Mutations in a minibinder against a DUF4276 family protein

Target, a DUF4276 family protein from Rhodospirillaceae: MPVSIDVLLEEPSAKAALDQFLPRLLPSHVDVRCLTFQGKPDLLKQLPDRLRGYRERLRHESLWIVVLIDRDKDDCRGLKHRLEEMARTAGLSTKSAPDPTGDFVVVNRIAVEELEAWFLGDEAALIAAYPRLRPGVTRTRKIRDPDAVQGAAEALHRILQRAGYYKNLHMPKGDVARDVGAHLSLLPGHNRSPSFQTFVAGVMALADRLPNQDATT

Starting binder, 94 residues: NLEFLEEMLKKFAERILKSLSDKVAKKALDFLERVLKFVEEEDASEEVLEQVDIYLEIFVYLVKRASRKGKPIDDKILEEFFEVLKDYVTENNQ

Here is the predicted structure of the unmutated complex.
């Protein structure tokens, strides 16, 4: 039976990054599928129906679900609670509210303001993708905690522009996400973003519960 | 926060002992004890301890993954991880 993970995302740039990163984090026999929506309101609107659909599929499939949304300006605890209630209403257990045996099929995660904060947190990945960047470009007072940066995408754009990239252009979020995502580190200390670490830990918790298929692959 | 530390120790020690060979488990447990002693000595806040819990979850996963591939725990990686954790705790324990 194939093992799959559906990752539900607000936008294409998140998919561009995670399509590069998640295969490095997960076992090779796992089929990872990143699905995008037309922003947070669209994702939240469709999520209850999708979760009910997943509950039916789980009768016959080995499937796990990751929901990742940006906090933007929302109350983080309130937003997480909404996601948890949607899963509970659909009859699905989550990492935060597992079933009585300790199992779960859904991981709900809130990135802080913008996903680009994750890129600011991994300077080595930035330099690997953009070799003109010098060490220390993300080690300023403003970016000390990447998750606290307001306007992380704009901050990243300015860093790239100072190094000669994308001058007089809008930042191509998808290309940047793909190129940096290819280099994001699995090691906890290499990314200063707490929300990235929380996301990675959640996916790793799923990976520990996946069926082992080594003998069949 | 002694309660939190005791629960963290119990949780991660049980995972390490159940999942890893005696040799690898000993090294992972030594590292776990080093981390927990440090955060106790720093009198880390509950918020900081919650993040340390996340770092330790990632640590245990990576050790298990390396062990399944027959690889020993790399001392250089352990020291890099400890230094990052130490920097996090000292910068955020206010």
């Amino acid at each position: 039976m194939p093992v799959s993970i559906d990752v539900l995302l607000e936008e294409p740039s998140a998919k561009a990054a995670l399509d590069q990163f998640l295969p490095r984090l997960l076992p090779s026999h796992v089929d990872v599928r990143c699905l995008t929506f037309q922003g947070k309101p669209d994702l939240l609107k469709q999520l209850p129906d999708r979760l009910r659909g997943y509950r039916e599929r789980l009768r016959h499939e080995s499937l796990w679900i990751v929901v990742l949304i940006d906090r933007d300006k929302d109350d983080c605890r309130g937003l997480k609670h909404r996601l948890e209630e949607m899963a509970r209403t659909a009859g699905l257990s989550t990492k935060s509210a597992p079933d009585p045996t300790g199992d779960f099929v859904v991981v709900n995660r809130i990135a802080v303001e913008e996903l680009e904060a994750w890129f600011l947190g991994d300077e080595a990945a930035l330099i690997a993708a953009y070799p003109r960047l010098r060490p220390g470009v993300t080690r300023t007072r403003k970016i000390r905690d990447p998750d606290a940066v307001q306007g992380a995408a704009e901050a990243l754009h300015r860093i790239l522009q100072r190094a000669g990239y994308y001058k007089n252009l809008h930042m191509p979020k998808g290309d940047v996400a793909r190129d940096v995502g290819a280099h994001l580190s699995l090691l906890p200390g290499h990314n200063r973003s707490p929300s990235f670490q929380t996301f990675v830990a959640g996916v790793m918790a799923l990976a520990d519960r996946l069926p082992n298929q080594d003998a069949t692959t | 926060n002694l309660e939190f530390l005791e629960e963290m120790l119990k949780k991660f020690a049980e995972r390490i002992l159940k999942s890893l060979s005696d040799k690898v488990a000993k090294k992972a447990l030594d590292f776990l004890e080093r981390v927990l002693k440090f955060v106790e000595e720093e009198d880390a806040s509950e918020e900081v301890l919650e993040q340390v819990d996340i770092y330790l979850e990632i640590f245990v996963y990576l050790v298990k993954r390396a062990s399944r591939k027959g690889k020993p725990i790399d001392d250089k990686i352990l020291e890099e991880f400890f230094e990052v954790l130490k920097d996090y705790v000292t910068e955020n324990n206010q």

The site centres on a target helix running through P194 to D208 and the preceding loop, L186 to H190. Binder helix 3 lies against the target helix, and binder helix 4 meets the loop. All structures are generated by a model, and binding effects are predicted from them, not measured. Each design is made from the incumbent, the best design so far, and compared with it.

The first design makes the mutation L62→R, and the predicted outcome is a large decline in binding. In the starting binder, L62 on helix 3 rests against target M204. The mutant yields no reliable bound structure, so the cause is uncertain, though a charge may be hard to accommodate in these particular surroundings. The starting binder remains the incumbent.

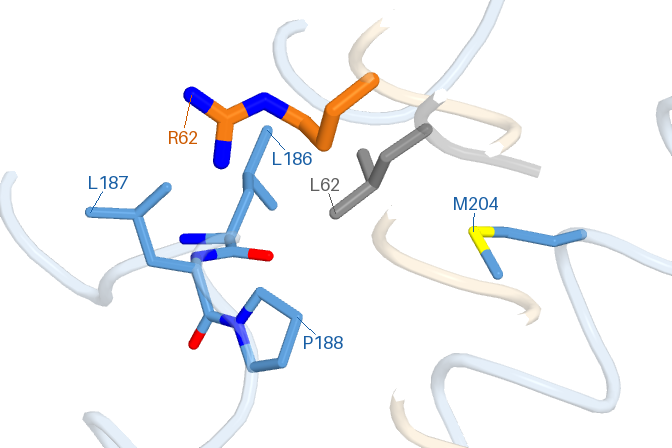
Binder L62→R near target L186, L187, P188 and M204, with the old side chain gray, the new one orange and target residues blue. Only one of the repeated predictions is pictured each time, with dashes for its possible hydrogen bonds; the text goes by what most predictions agree on, which may be fewer bonds.

The binder bearing Y61→W and R65→Y is predicted to engage the target far less tightly than the incumbent. On helix 3, Y61 contacts target M204 and A207 and hydrogen-bonds to the backbone of target L25, while R65 bonds to the backbone of target R24. The double mutant cannot be placed with confidence, and neither mutation can be singled out. Both are dropped.

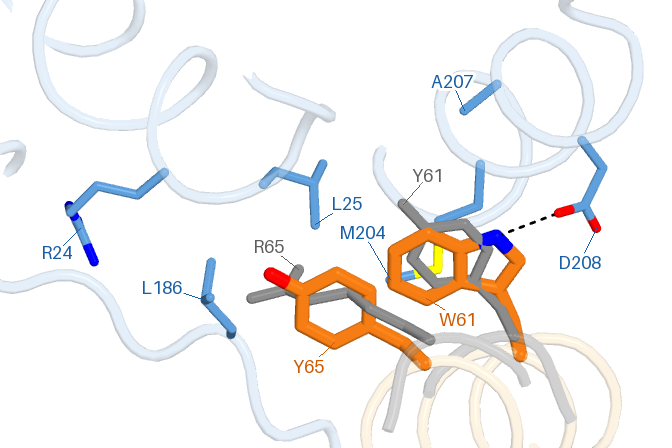
Binder Y61→W and R65→Y near target R24, L25, M204, A207 and D208.

With I54→V and E80→T, predicted affinity is roughly maintained. Valine, one carbon shorter, keeps helix 3 in contact with target Q197 but no longer reaches T198. On helix 4, E80 only grazes target H190, and threonine likewise brushes L187 and H190. These contacts appear to tolerate small changes, and the incumbent stays.

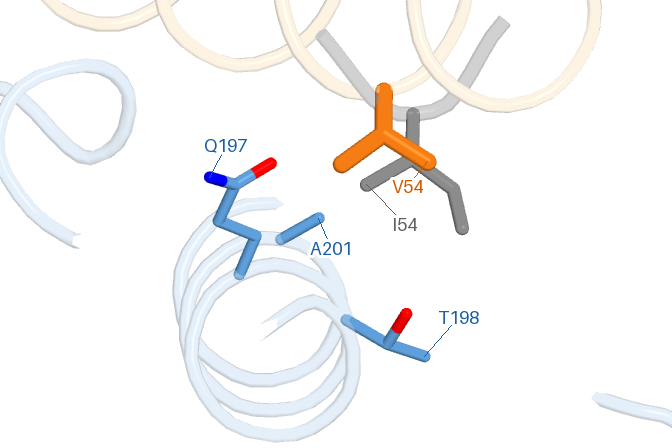
Binder I54→V beside target Q197, T198 and A201.

R65→F with E91→S leaves a much stronger predicted binder. F65 gives up the hydrogen bond to target R24 and lays its ring against M204, A207 and D208, while binder Y61 shifts from target A207 toward A205 and D208. On helix 4, E91 has no lasting contact, but S91 makes a backbone hydrogen bond with target R144. Covering the nonpolar M204 and A207 plausibly helps, although the gain cannot be divided between the mutations. This design becomes the incumbent.

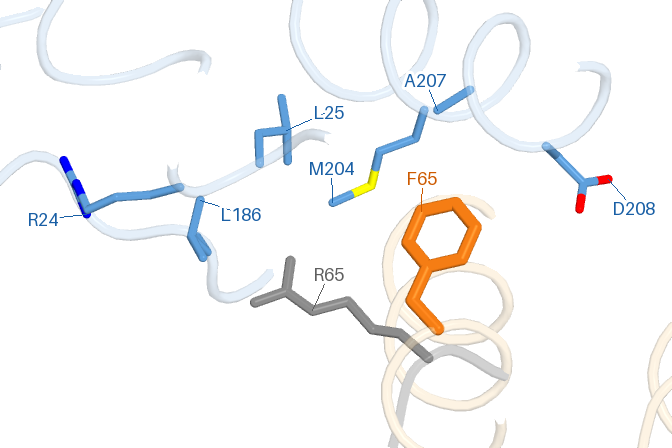
Binder R65→F near target R24, M204, A207 and D208.

In the Y61→L mutant, predicted binding is greatly diminished. Leucine touches the same target residues as tyrosine: M204, A205 and D208. Nearby, however, binder I58 loses target V200 and M204, and binder L62 loses target P188. New contacts, including a salt bridge from binder E57 to target K95, apparently do not compensate. In this background the smaller side chain may change how helix 3 sits, and it is not kept.

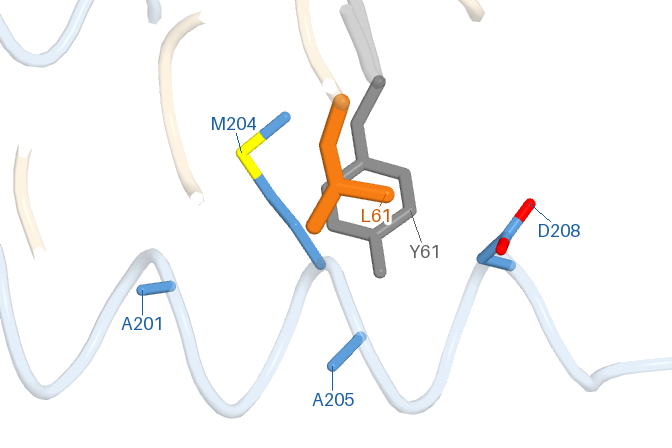
Binder Y61→L beside target A201, M204, A205 and D208.

The next design combines Y61→S and F81→Y, and the predicted outcome is a steep decline. Serine is too short to cover target M204 as Y61 does, and tyrosine adds a hydroxyl where F81 on helix 4 meets target P188. Either could be costly, but no dependable complex emerges to tell them apart. The incumbent is unchanged.

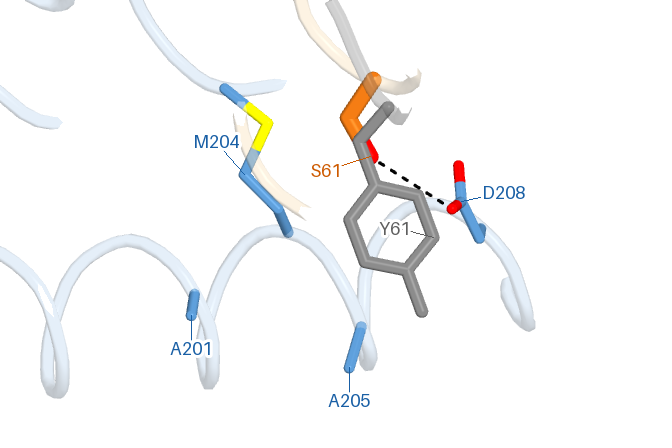
Binder Y61→S beside target A201, M204, A205 and D208.

The binder bearing F65→M is expected to engage the target less tightly than the incumbent. Methionine holds none of the ring's contacts with target M204, A207 and D208, and binder Y61 returns to target A207 and L25. Since methionine is also hydrophobic, the comparison suggests that the broad, rigid face of phenylalanine matters here. F65 is retained.

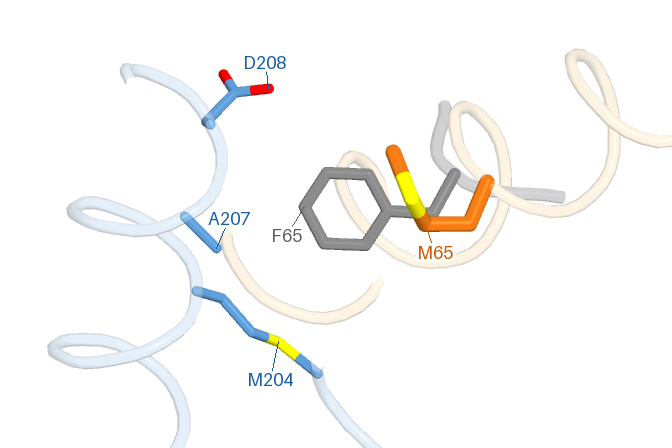
Binder F65→M beside target M204, A207 and D208.

With Q51→H, predicted affinity is much worse. Q51 on helix 3 only skims target P194 and Q197, whereas histidine rests on P194 and hydrogen-bonds to Q197. Elsewhere, binder I54 loses target Q197 and binder V84 loses target H190. The local gain may disturb the wider fit, but the contacts do not fully explain so large a decline. Q51 stays.

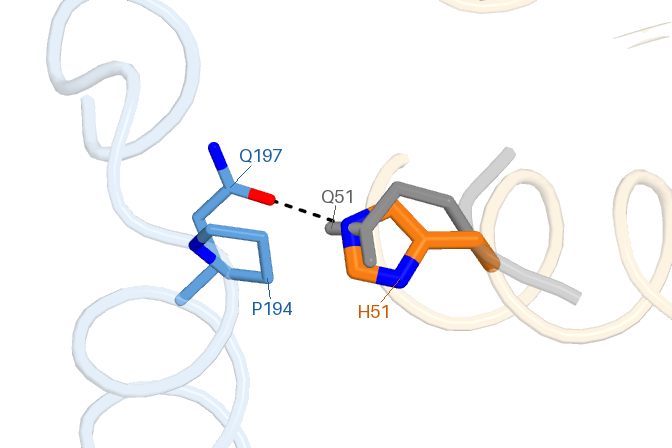
Binder Q51→H beside target P194 and Q197.

R68→N, I77→V and F81→Y together leave a far weaker predicted binder. N68 loses the salt bridge that R68 makes with target D208. V77, like I77, scarcely reaches target L187, and Y81 leaves target P188 and merely brushes G189. Binder L62 also loses target P188, and binder F65 loses M204. Lost charge pairing and looser packing may both contribute, despite new hydrogen bonds from binder Q51 and Y55 to target Q197. All three mutations are discarded.

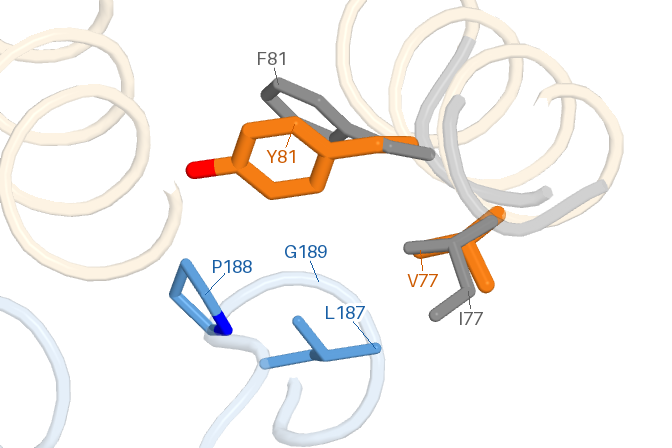
Binder F81→Y and I77→V near target L187, P188 and G189.

In the Q51→E mutant, predicted binding is sharply diminished. Glutamate has nearly the shape of glutamine but brings a negative charge beside target P194 and Q197. No trustworthy bound structure is obtained, so the reason remains open. Since histidine also fares poorly, this position seems more selective than its light contact suggests, and the incumbent stands.

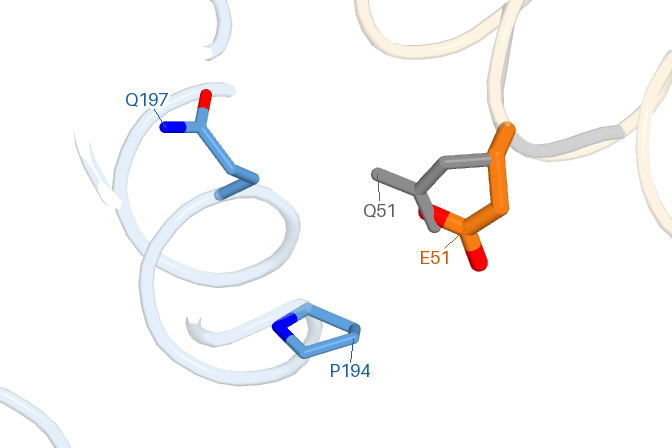
Binder Q51→E, laid onto the incumbent's pose, beside target P194 and Q197.

The mutation F81→I is made next, and the predicted outcome is an improvement. Phenylalanine contacts target P188, while isoleucine contacts both L187 and P188. A compact, branched side chain probably fits this nonpolar part of the loop better than a ring, which is consistent with the poor showing of both Y81 designs. The mutant becomes the incumbent.

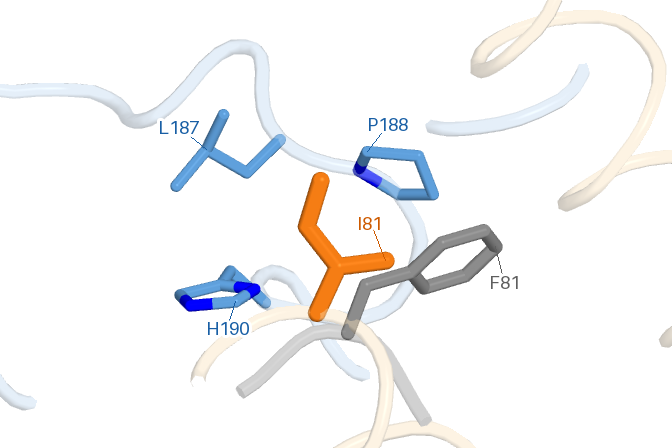
Binder F81→I beside target L187, P188 and H190.

The binder bearing V84→N is predicted to engage the target more tightly than the incumbent. Asparagine on helix 4 keeps valine's contacts with target G189 and H190 and adds a hydrogen bond to the backbone of P188. Binder E80 also settles against target L187. Loops often leave backbone groups free to pair, so a short amide likely suits this spot. N84 is carried forward.

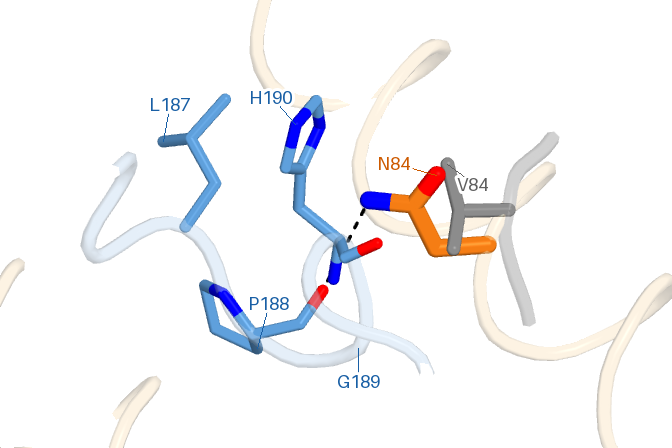
Binder V84→N beside target L187, P188, G189 and H190.

With Y61→K, predicted affinity is considerably worse. In this incumbent, Y61 bonds to the backbone of target L25 and contacts M204, A207 and D208. Lysine keeps M204 and forms a salt bridge with D208, but loses L25 and A207. Meanwhile, binder K64 loses its own bridge to D208, and binder Y55 loses target P188. The mutation thus appears to exchange one salt bridge for another while sacrificing packing, and it is dropped.

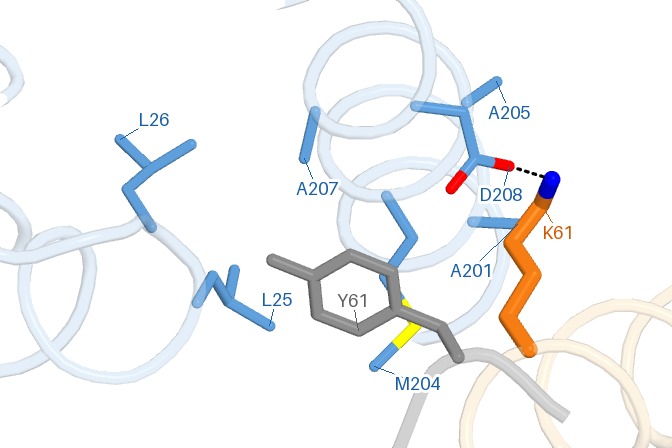
Binder Y61→K near target L25, M204, A207 and D208.

Y61→L, L62→R and I77→F together leave a stronger predicted binder. L61 keeps target M204 and D208 but gives up L25 and A207, while binder F65 gains A207 and D208. R62 loses target P188, yet still lies along M204 and hydrogen-bonds to the backbone of L186. F77 rests on target L187 and P188, where I77 only grazes L187.

Y61→L and L62→R each cause a large predicted loss alone in earlier backgrounds. Here F77 may supply the loop contact that L62 relinquishes, and the smaller L61 may leave room for F65. No design isolates these effects, and the intervening mutations may also matter. All three pass into the new incumbent.

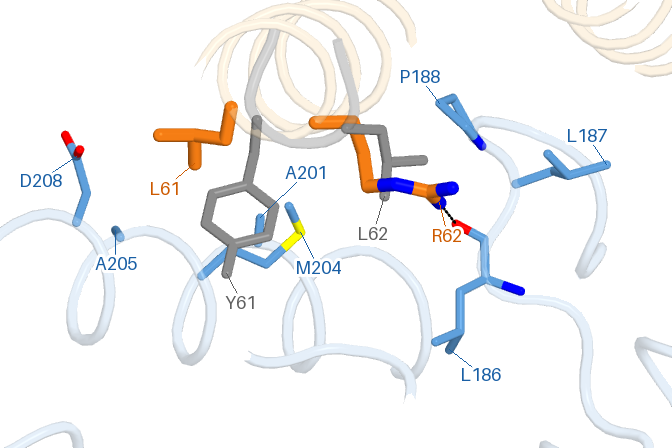
Binder Y61→L and L62→R near target L186, P188, M204 and D208.

In the V39→A, Y55→F mutant, predicted binding is about preserved. Position 39 on helix 2 makes no sustained target contact with either side chain. F55 on helix 3 lies against target P188 and G189 just as Y55 does, suggesting that the hydroxyl contributes little. The incumbent is retained.

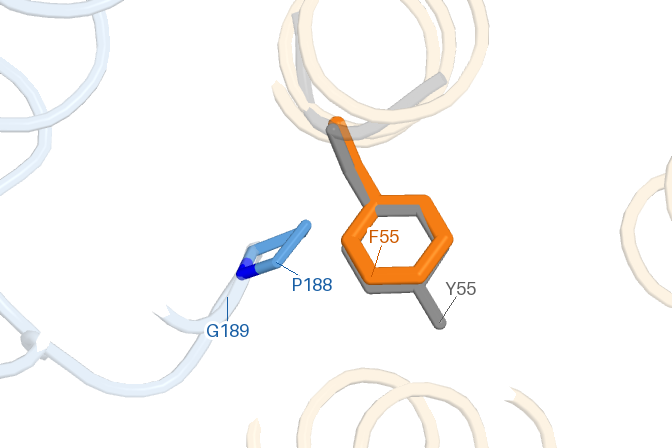
Binder Y55→F beside target P188 and G189.

The best design overall carries Y61→L, L62→R, R65→F, I77→F, F81→I, V84→N and E91→S. It has a confidently modelled interface and is predicted to bind far better than the starting binder.

Final binder: NLEFLEEMLKKFAERILKSLSDKVAKKALDFLERVLKFVEEEDASEEVLEQVDIYLEIFVLRVKFASRKGKPIDDKFLEEIFENLKDYVTSNNQ

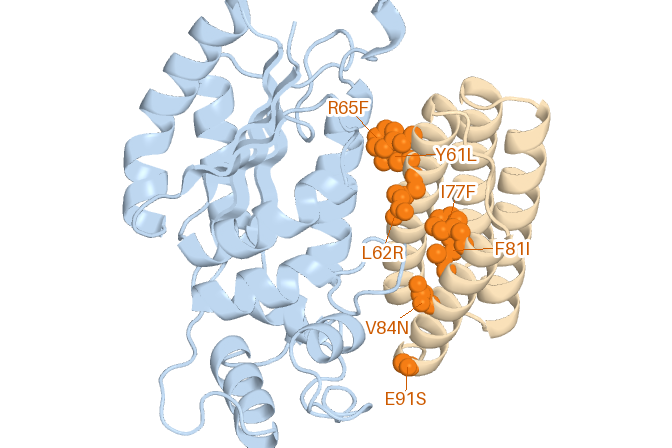
The final complex, with the target pale blue, the binder pale orange and side chains that differ from the start as orange spheres.

Along the target helix, the predictions favor nonpolar coverage: binder I58 against Q197, V200 and A201, and phenylalanine at 65 over M204 and A207. Binder K64 and R68 supply positive charge for target D208. Binder positions 61 and 62 depend on context. The Y61 and L62 pair serves in earlier designs, while L61 and R62 are favored only together, in a design that also has F77.

At the target loop, the predictions favor isoleucine at binder 81 against L187 and P188, with F77 alongside, a ring at 55, and asparagine at 84 to bond to the backbone. Binder D87 and S91 add polar links to target R139 and R144, though their individual worth is untested.

The predictions argue against histidine or glutamate at binder 51, lysine at 61 and methionine at 65. Tryptophan or serine at 61, tyrosine at 65 or 81, and asparagine at 68 appear only in unfavorable combinations, so the case against each is weaker. A new hydrogen bond or salt bridge is a poor guide when the surrounding packing suffers.